Client: The target is bacterial 4a-hydroxytetrahydrobiopterin dehydratase: MWQEEDNKLKRTFKFKDFKEAFGFMSSVALAAEKMDHHPDWSNAYNTVKIELTTHDEGKVTQKDHDLANEIDRLAGE

The starting antibody Fv is: VH: QVQLVQSGAEVKKPGASVKVSCKGSGYTFRYLAIHWVRQAPGQRLEWIGEIDIHDGSTRYNQKFKGRVTLTVDISASTAYMELSSLRSEDTAVYYCARSRVTEFGFDIWGQGTLVTVSS VL: DVVMTQSPLSLPVTPGEPASISCRSSQSLVDALGEQELNWYLQKPGQSPQLLIYGASNRASGVPDRFSGSGSGTDFTLKISRVEAEDVGVYYCMQDLEVPYTFGQGTKVEIK

This is the structural model for those sequences.
């Protein structure tokens, strides 16, 4: 479940290895580009941390929720 | 309604093998692993291993290396655990459980399968 | 293997009172991104385990807010703010940082 904290939506994803994590991130990157809304994120090995916020508004907006829903879909949720 | 339904209780003699099934329903196969965990009477839970549903890759607890085989039949949505060369100390309830890339504990568990090994 | 140690192993409680369970690991459970690889389960009498807490502090779906997890590194705590009769059972912590994944001994919570 996405946690809303510090005016951001936050979620962590854990995969079996780096290959799976990177494949997931690649899919998210394509979706983010299509939606013209991009995450703040980091990855180490099998873990991907994602934070969503609307930078020019300094808060969570519907764009963040829409991207969160698409990210969940790409994760098989 | 995600569910894992396991095969029924088994009674085995030492040296035999057992194969426990774990049938899943209501879930997608992407980024999903089935874990196997056992609990001997009065003992803590013990992780046996995991199998990735999509590509069949496995990781095993070294304690069981050479005696356990995990497999999956994707068309039947069923994972299997086979434990060979049974000993009396293998008497336990065997659980299957799933993990996914979010909520990364084991969020859905099967009902358990009692395996009794006695001479 | 990472050793998980719970205390107490038996915890009799009066309904309505708080309960606290400790879990310690033989090595840090922090991953490279700062996530705590520690989960809590409840096994009610005659049932399969159920996930309560993942990532040390996140409640799983459907878990009441009287359950909370905290801690970092090697020291973790599960708290129940007011114990209810349905909370009886054995509580286990589990680490999922390194294979083999390992559980604590369990803490049996029961009504006194």
């Amino acid at each position: 479940m996405w946690q809303e904290e510090d005016n951001k939506l936050k979620r962590t994803f854990k995969f079996k290895d780096f290959k799976e994590a990177f494949g997931f991130m690649s899919s998210v990157a394509l979706a983010a580009e299509k939606m013209d809304h991009h995450p703040d994120w980091s990855n180490a090995y099998n873990t991907v941390k994602i934070e969503l916020t609307t930078h020019d508004e300094g808060k969570v907006t519907q764009k963040d929720h829409d991207l969160a829903n698409e990210i969940d879909r790409l994760a098989g949720e | 309604q995600v569910q894992l339904v396991q095969s029924g209780a088994e009674v085995k003699k030492p040296g035999a093998s057992v194969k426990v099934s774990c049938k899943g329903s209501g879930y997608t196969f992407r980024y999903l692993a089935i874990h196997w965990v056992r609990q001997a009477p009065g003992q803590r839970l013990e992780w046996i291993g995991e199998i990735d549903i999509h590509d069949g890759s496995t990781r095993y607890n070294q304690k069981f290396k050479g005696r356990v085989t995990l497999t999956v039949d994707i068309s039947a949505s069923t994972a299997y655990m086979e434990l060979s060369s049974l000993r009396s100390e293998d008497t336990a309830v065997y659980y299957c459980a799933r993990s996914r890339v979010t909520e990364f504990g084991f969020d859905i568990w099967g009902q358990g399968t009692l395996v009794t090994v006695s001479s | 293997d990472v050793v998980m140690t719970q205390s107490p192993l038996s915890l009799p409680v009066t309904p309505g009172e708080p309960a606290s369970i400790s879990c310690r690991s033989s090595q840090s459970l922090v991953d490279a991104l700062g996530e705590q690889e520690l989960n809590w389960y409840l096994q009610k009498p005659g049932q399969s385990p159920q996930l309560l807490i993942y990532g040390a502090s996140n409640r799983a779906s459907g878990v009441p807010d009287r359950f909370s997890g905290s801690g970092s590194g090697t020291d973790f705590t599960l708290k129940i703010s007011r114990v209810e009769a349905e909370d009886v059972g054995v509580y286990y912590c589990m680490q999922d940082l390194e294979v083999p994944y390992t559980f604590g001994q369990g803490t049996k919570v029961e009504i006194k």

Consultant: All structures and outcomes here are predictions, untested by experiment.

Client: Numbering each chain sequentially, the first round makes heavy chain (HC) Val101→Thr and light chain (LC) Glu37→Leu. The valine packs against target Lys14 and Phe15, with a backbone hydrogen bond to Lys14, which the glutamate salt-bridges. What happens?

Consultant: The model rates this less likely to bind than the start and cannot place it reliably. Lost charge pairing or poorer nonpolar packing could be responsible.

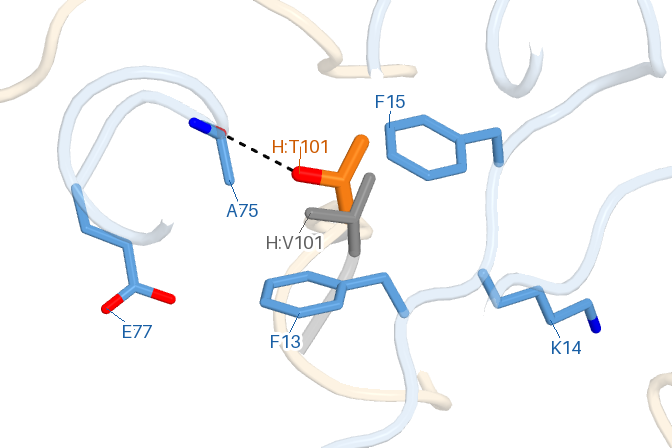
HC Val101→Thr is shown near target Lys14 and Phe15, with the old side chain gray, the new orange and target residues blue. These views use one predicted model apiece and draw its polar contacts as dashes; the text goes by what most predictions agree on, which may be fewer bonds.

Client: Back on the starting design, what about HC Arg100→Tyr and Phe104→Gly? The arginine salt-bridges target Glu77; the phenylalanine rests against target Thr12 and Lys14.

Consultant: Binding is predicted to be less likely. No dependable complex emerges, perhaps because a charge pair and a packing surface disappear together.

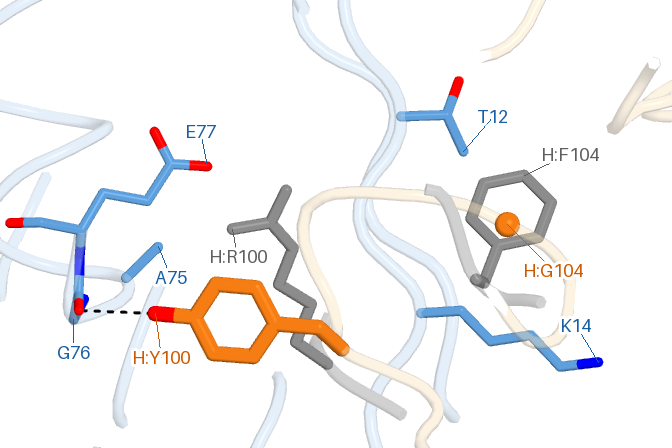
HC Arg100→Tyr and Phe104→Gly appear with target Thr12, Lys14 and Glu77.

Client: And HC Leu32→Ile with Phe104→Trp? That leucine has no stable target contact.

Consultant: This is more likely to bind, by the model, and becomes the best design so far. Tryptophan keeps the packing against target Thr12 and Lys14, and LC Asp96 gains a salt bridge to that lysine. The larger ring may cover the strand better, though isoleucine, still off the target, could help indirectly.

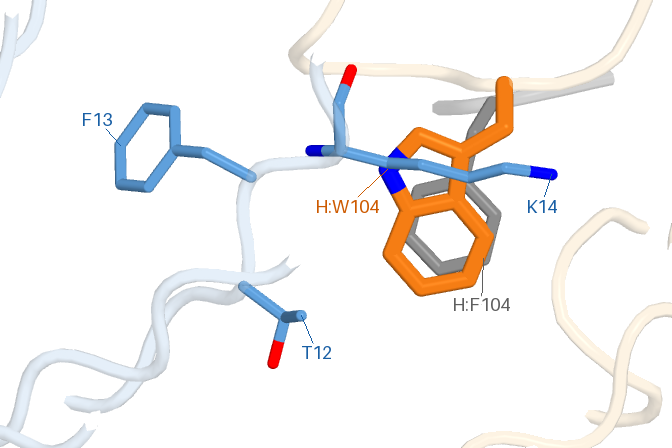
HC Phe104→Trp is drawn beside target Thr12, Phe13 and Lys14.

Client: Next come HC Val101→Tyr, Thr102→Asn and Trp104→Tyr, all in CDR-H3. The threonine touches target Arg11 and Phe13 and hydrogen-bonds to Glu77.

Consultant: The predicted chance of binding falls sharply, with no trustworthy pose. Tyrosine might crowd the valine's site, but the substitutions cannot be judged separately.

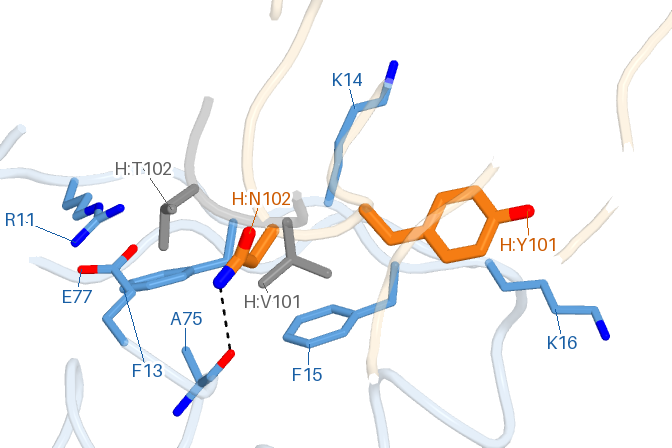
HC Val101→Tyr and Thr102→Asn appear near target Arg11, Phe13, Lys14 and Phe15.

Client: What about LC Ala32→Gly, Glu37→Asp and Asp96→Gly? The alanine grazes target Ala44, and both acids pair with target Lys14.

Consultant: The model finds binding more likely, so all three carry forward. LC Gly32 still grazes the target, Asp37 keeps its salt bridge, and Gly96 loses contact. LC Asp31 now also pairs with target Lys14, suggesting a better arrangement of acids around that charge.

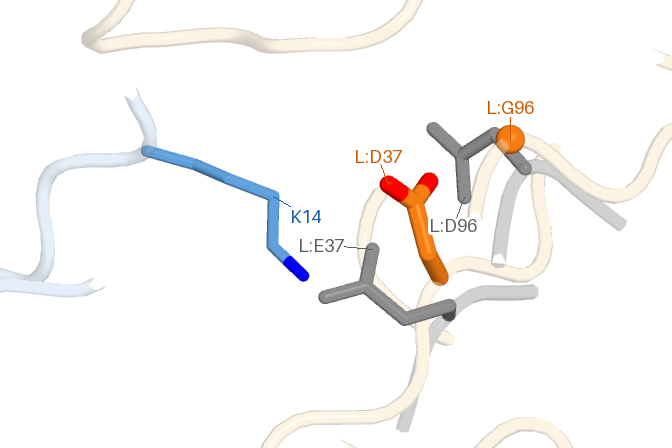
LC Glu37→Asp and Asp96→Gly are shown with target Lys14.

Client: How do HC Arg30→Lys and Thr102→Leu fare? Here the arginine salt-bridges target Glu20, and the threonine still hydrogen-bonds to target Glu77.

Consultant: The pair is less likely to bind, by the model. Lysine makes no lasting contact, while leucine adds packing against target Ala75 but lacks the hydrogen-bonding hydroxyl. Either polar loss could matter.

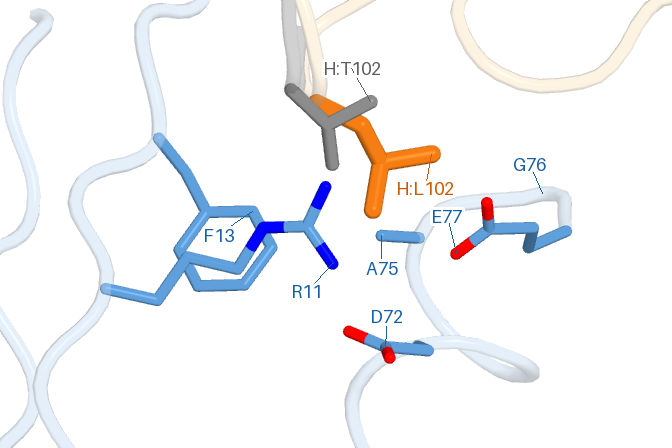
HC Thr102→Leu appears among target Arg11, Phe13, Ala75 and Glu77.

Client: And changing that arginine alone, with HC Arg30→Gly?

Consultant: Predicted binding is again less likely. Glycine only brushes target Ala75 and Gly76, and HC Asp52 sits near target Glu20, as in the previous round. Arginine's reach to that glutamate probably helps, since neither replacement keeps the bridge.

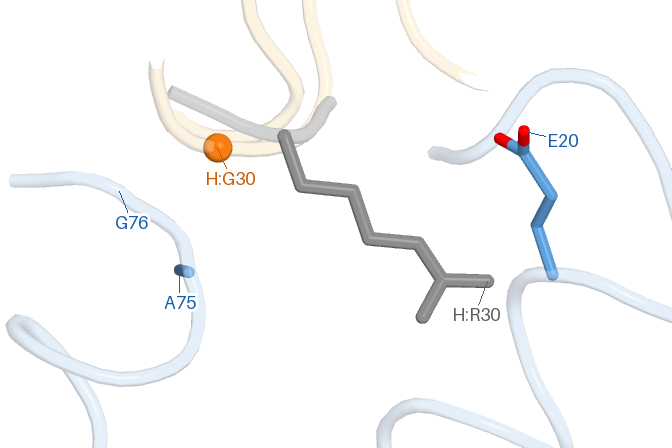
HC Arg30→Gly is drawn with target Glu20, Ala75 and Gly76.

Client: This round combines HC Asp55→Ser, HC Val101→Leu and LC Glu35→Asp. The old acids pair with target Lys16 and Lys49 respectively; the valine lies against target Lys14 and Phe15.

Consultant: The model makes this far less likely to bind and finds no convincing pose. Shorter side chains may miss the lysines, or leucine may fit poorly.

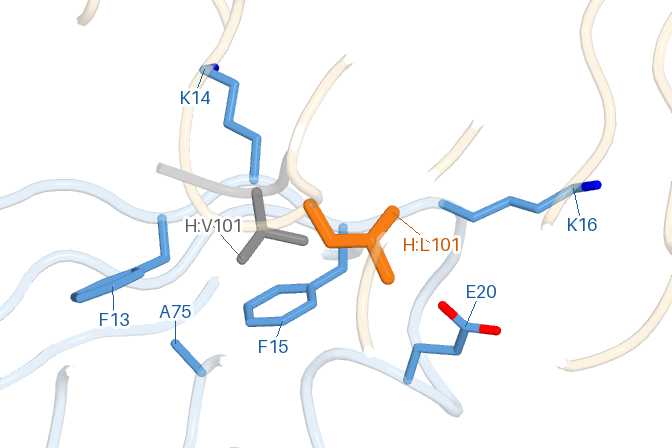
HC Val101→Leu is shown near target Lys14 and Phe15.

Client: What about HC Ala33→Leu, in CDR-H1? The alanine makes no consistent contact.

Consultant: Binding becomes more likely in the prediction, making this the best design so far. Leucine reaches target Lys16, plausibly packing along its hydrocarbon stem while HC Asp52 and Asp55 hold the charged tip. HC Asp52 nears target Glu20 here too, so that repulsion seems tolerable.

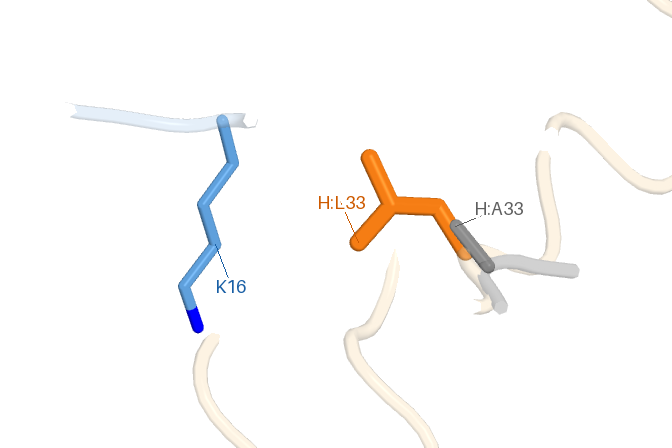
HC Ala33→Leu appears beside target Lys16.

Client: And LC Leu33→Gln? This CDR-L1 leucine lies across target Ser42, Asn43, Ala44, Thr47 and Lys49.

Consultant: By the model, it is less likely to bind. Glutamine adds hydrogen bonds to target Ser42 and Thr47, while LC Asp37 loses packing against target Lys14. The new bonds may not repay the cost of taking an amide out of water.

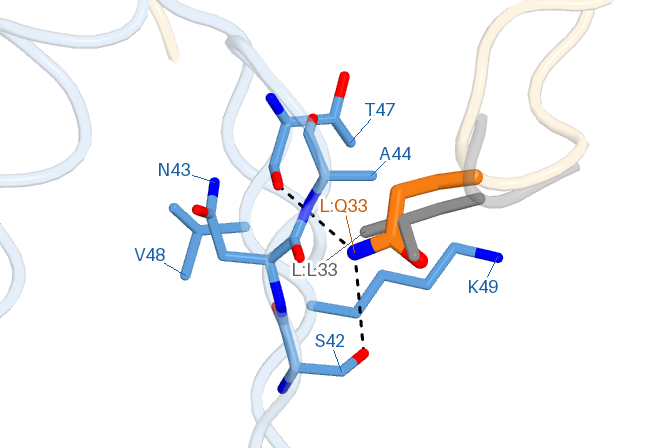
LC Leu33→Gln is drawn against target Ser42, Ala44, Thr47 and Lys49.

Client: What follows from HC Leu33→Ser and Arg100→Gly, where the old residues meet target Lys16 and Glu77 respectively?

Consultant: The computed likelihood of binding drops steeply. Serine loses contact, glycine merely skims target Lys14, and LC Leu33 slips off target Ser42. Losing both packing and a salt bridge probably explains it.

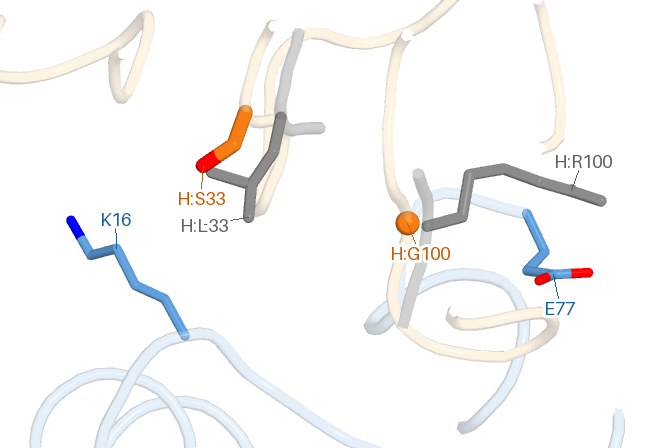
HC Arg100→Gly and Leu33→Ser appear with target Lys16 and Glu77.

Client: How about HC Asp55→Tyr and Arg100→Lys? The aspartate pairs with target Lys16 but sits near the like-charged Glu20; the arginine pairs with target Glu77.

Consultant: This design is far less likely to bind, according to the model. Lysine preserves the bridge to target Glu77, but tyrosine only grazes target Glu20, and HC Asp52 stops packing against target Lys16. That points tentatively to a weakened hold on Lys16.

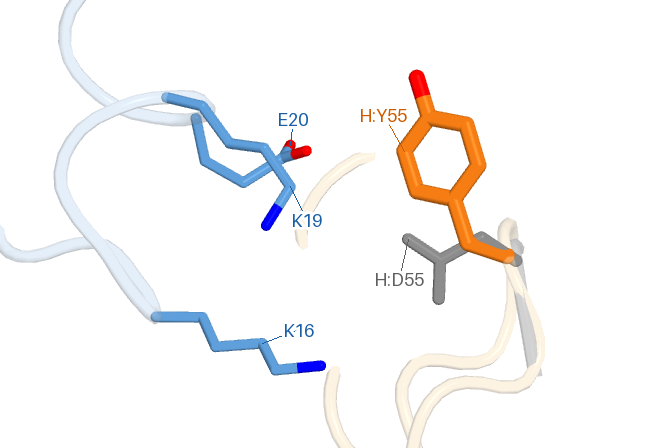
HC Asp55→Tyr is shown near target Lys16, Lys19 and Glu20.

Client: Next are HC Tyr31→Val, HC Arg100→His and LC Asp31→Asn. The tyrosine covers target Phe15, Glu20, Phe24 and Ala75. The arginine bridges to target Glu77, and the aspartate engages target Lys14 and Thr47.

Consultant: The prediction makes binding much less likely. Valine and histidine lose contact, and asparagine keeps only the hydrogen bond to target Thr47. LC Glu35 also loses packing against target Lys49. A new backbone bond from LC Gly96 to target Lys14 apparently cannot compensate.

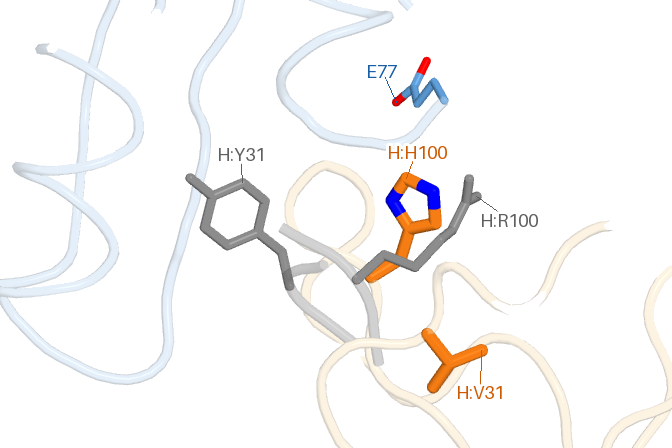
HC Tyr31→Val and Arg100→His appear with target Glu77, the old binder overlaid on the new pose.

Client: And HC Arg100→Leu with Val101→Thr, again at the contacts with target Glu77, Lys14 and Phe15?

Consultant: The model considers it less likely to bind. Threonine retains valine's contacts, while leucine finds no stable partner, so the missing salt bridge is the likelier cause.

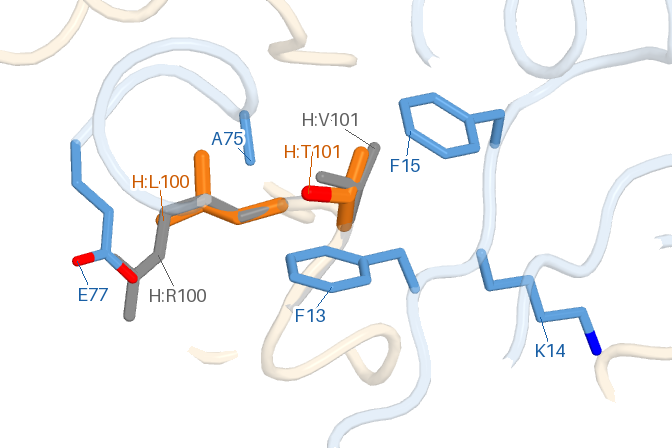
HC Val101→Thr and Arg100→Leu are drawn near target Lys14, Phe15 and Glu77.

Client: What about HC Tyr31→Arg, Thr102→Ile and Trp104→Arg? The old residues meet the target around Phe15 and Phe24, Phe13 and Glu77, and Thr12 and Lys14, respectively.

Consultant: Binding is far less likely, by the model. HC Arg31 salt-bridges target Glu20 but abandons Phe24 and Ala75. Isoleucine loses target Phe13 and the hydrogen bond to Glu77. HC Arg104 bonds to target Thr12's backbone, while HC Val101 loses packing against target Lys14. The new polar contacts seem a poor trade.

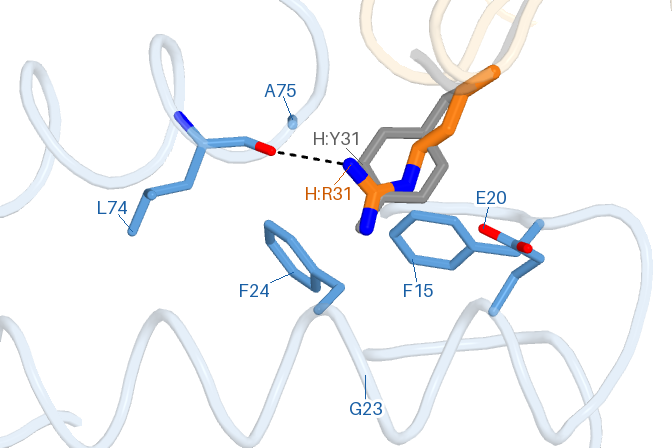
HC Tyr31→Arg appears among target Phe15, Glu20, Phe24 and Leu74.

Client: Which design is best overall?

Consultant: The one from round nine, predicted to be far more likely to bind than the start. It carries HC Leu32→Ile, Ala33→Leu and Phe104→Trp, plus LC Ala32→Gly, Glu37→Asp and Asp96→Gly: VH: QVQLVQSGAEVKKPGASVKVSCKGSGYTFRYILIHWVRQAPGQRLEWIGEIDIHDGSTRYNQKFKGRVTLTVDISASTAYMELSSLRSEDTAVYYCARSRVTEWGFDIWGQGTLVTVSS VL: DVVMTQSPLSLPVTPGEPASISCRSSQSLVDGLGEQDLNWYLQKPGQSPQLLIYGASNRASGVPDRFSGSGSGTDFTLKISRVEAEDVGVYYCMQGLEVPYTFGQGTKVEIK

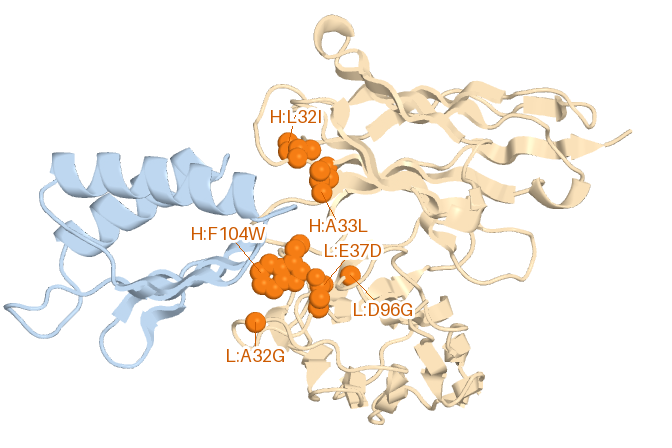
The final complex shows the target in pale blue, the binder in pale orange and changed side chains as orange spheres.

Client: What does this target want from a binder?

Consultant: The predictions favor meeting its lysines with both acids and nonpolar packing. Target Lys14 takes LC Asp31, LC Asp37 and HC Trp104; target Lys16 takes HC Asp52, Asp55 and Leu33; target Lys49 takes LC Glu35 and Leu33.

They also favor aromatic HC Tyr31 against target Phe15 and Phe24, compact HC Val101 along the strand backbone, and HC Arg100's charge with Thr102's hydroxyl at target Glu77, though these preferences rest on combined substitutions. HC Arg30 appears worth keeping, even without a steady contact in the final complex.

They argue against removing the aromatic rings, enlarging HC Val101, giving up the salt bridges to target Lys16 or Glu77, and trading LC Leu33's packing for extra hydrogen bonds.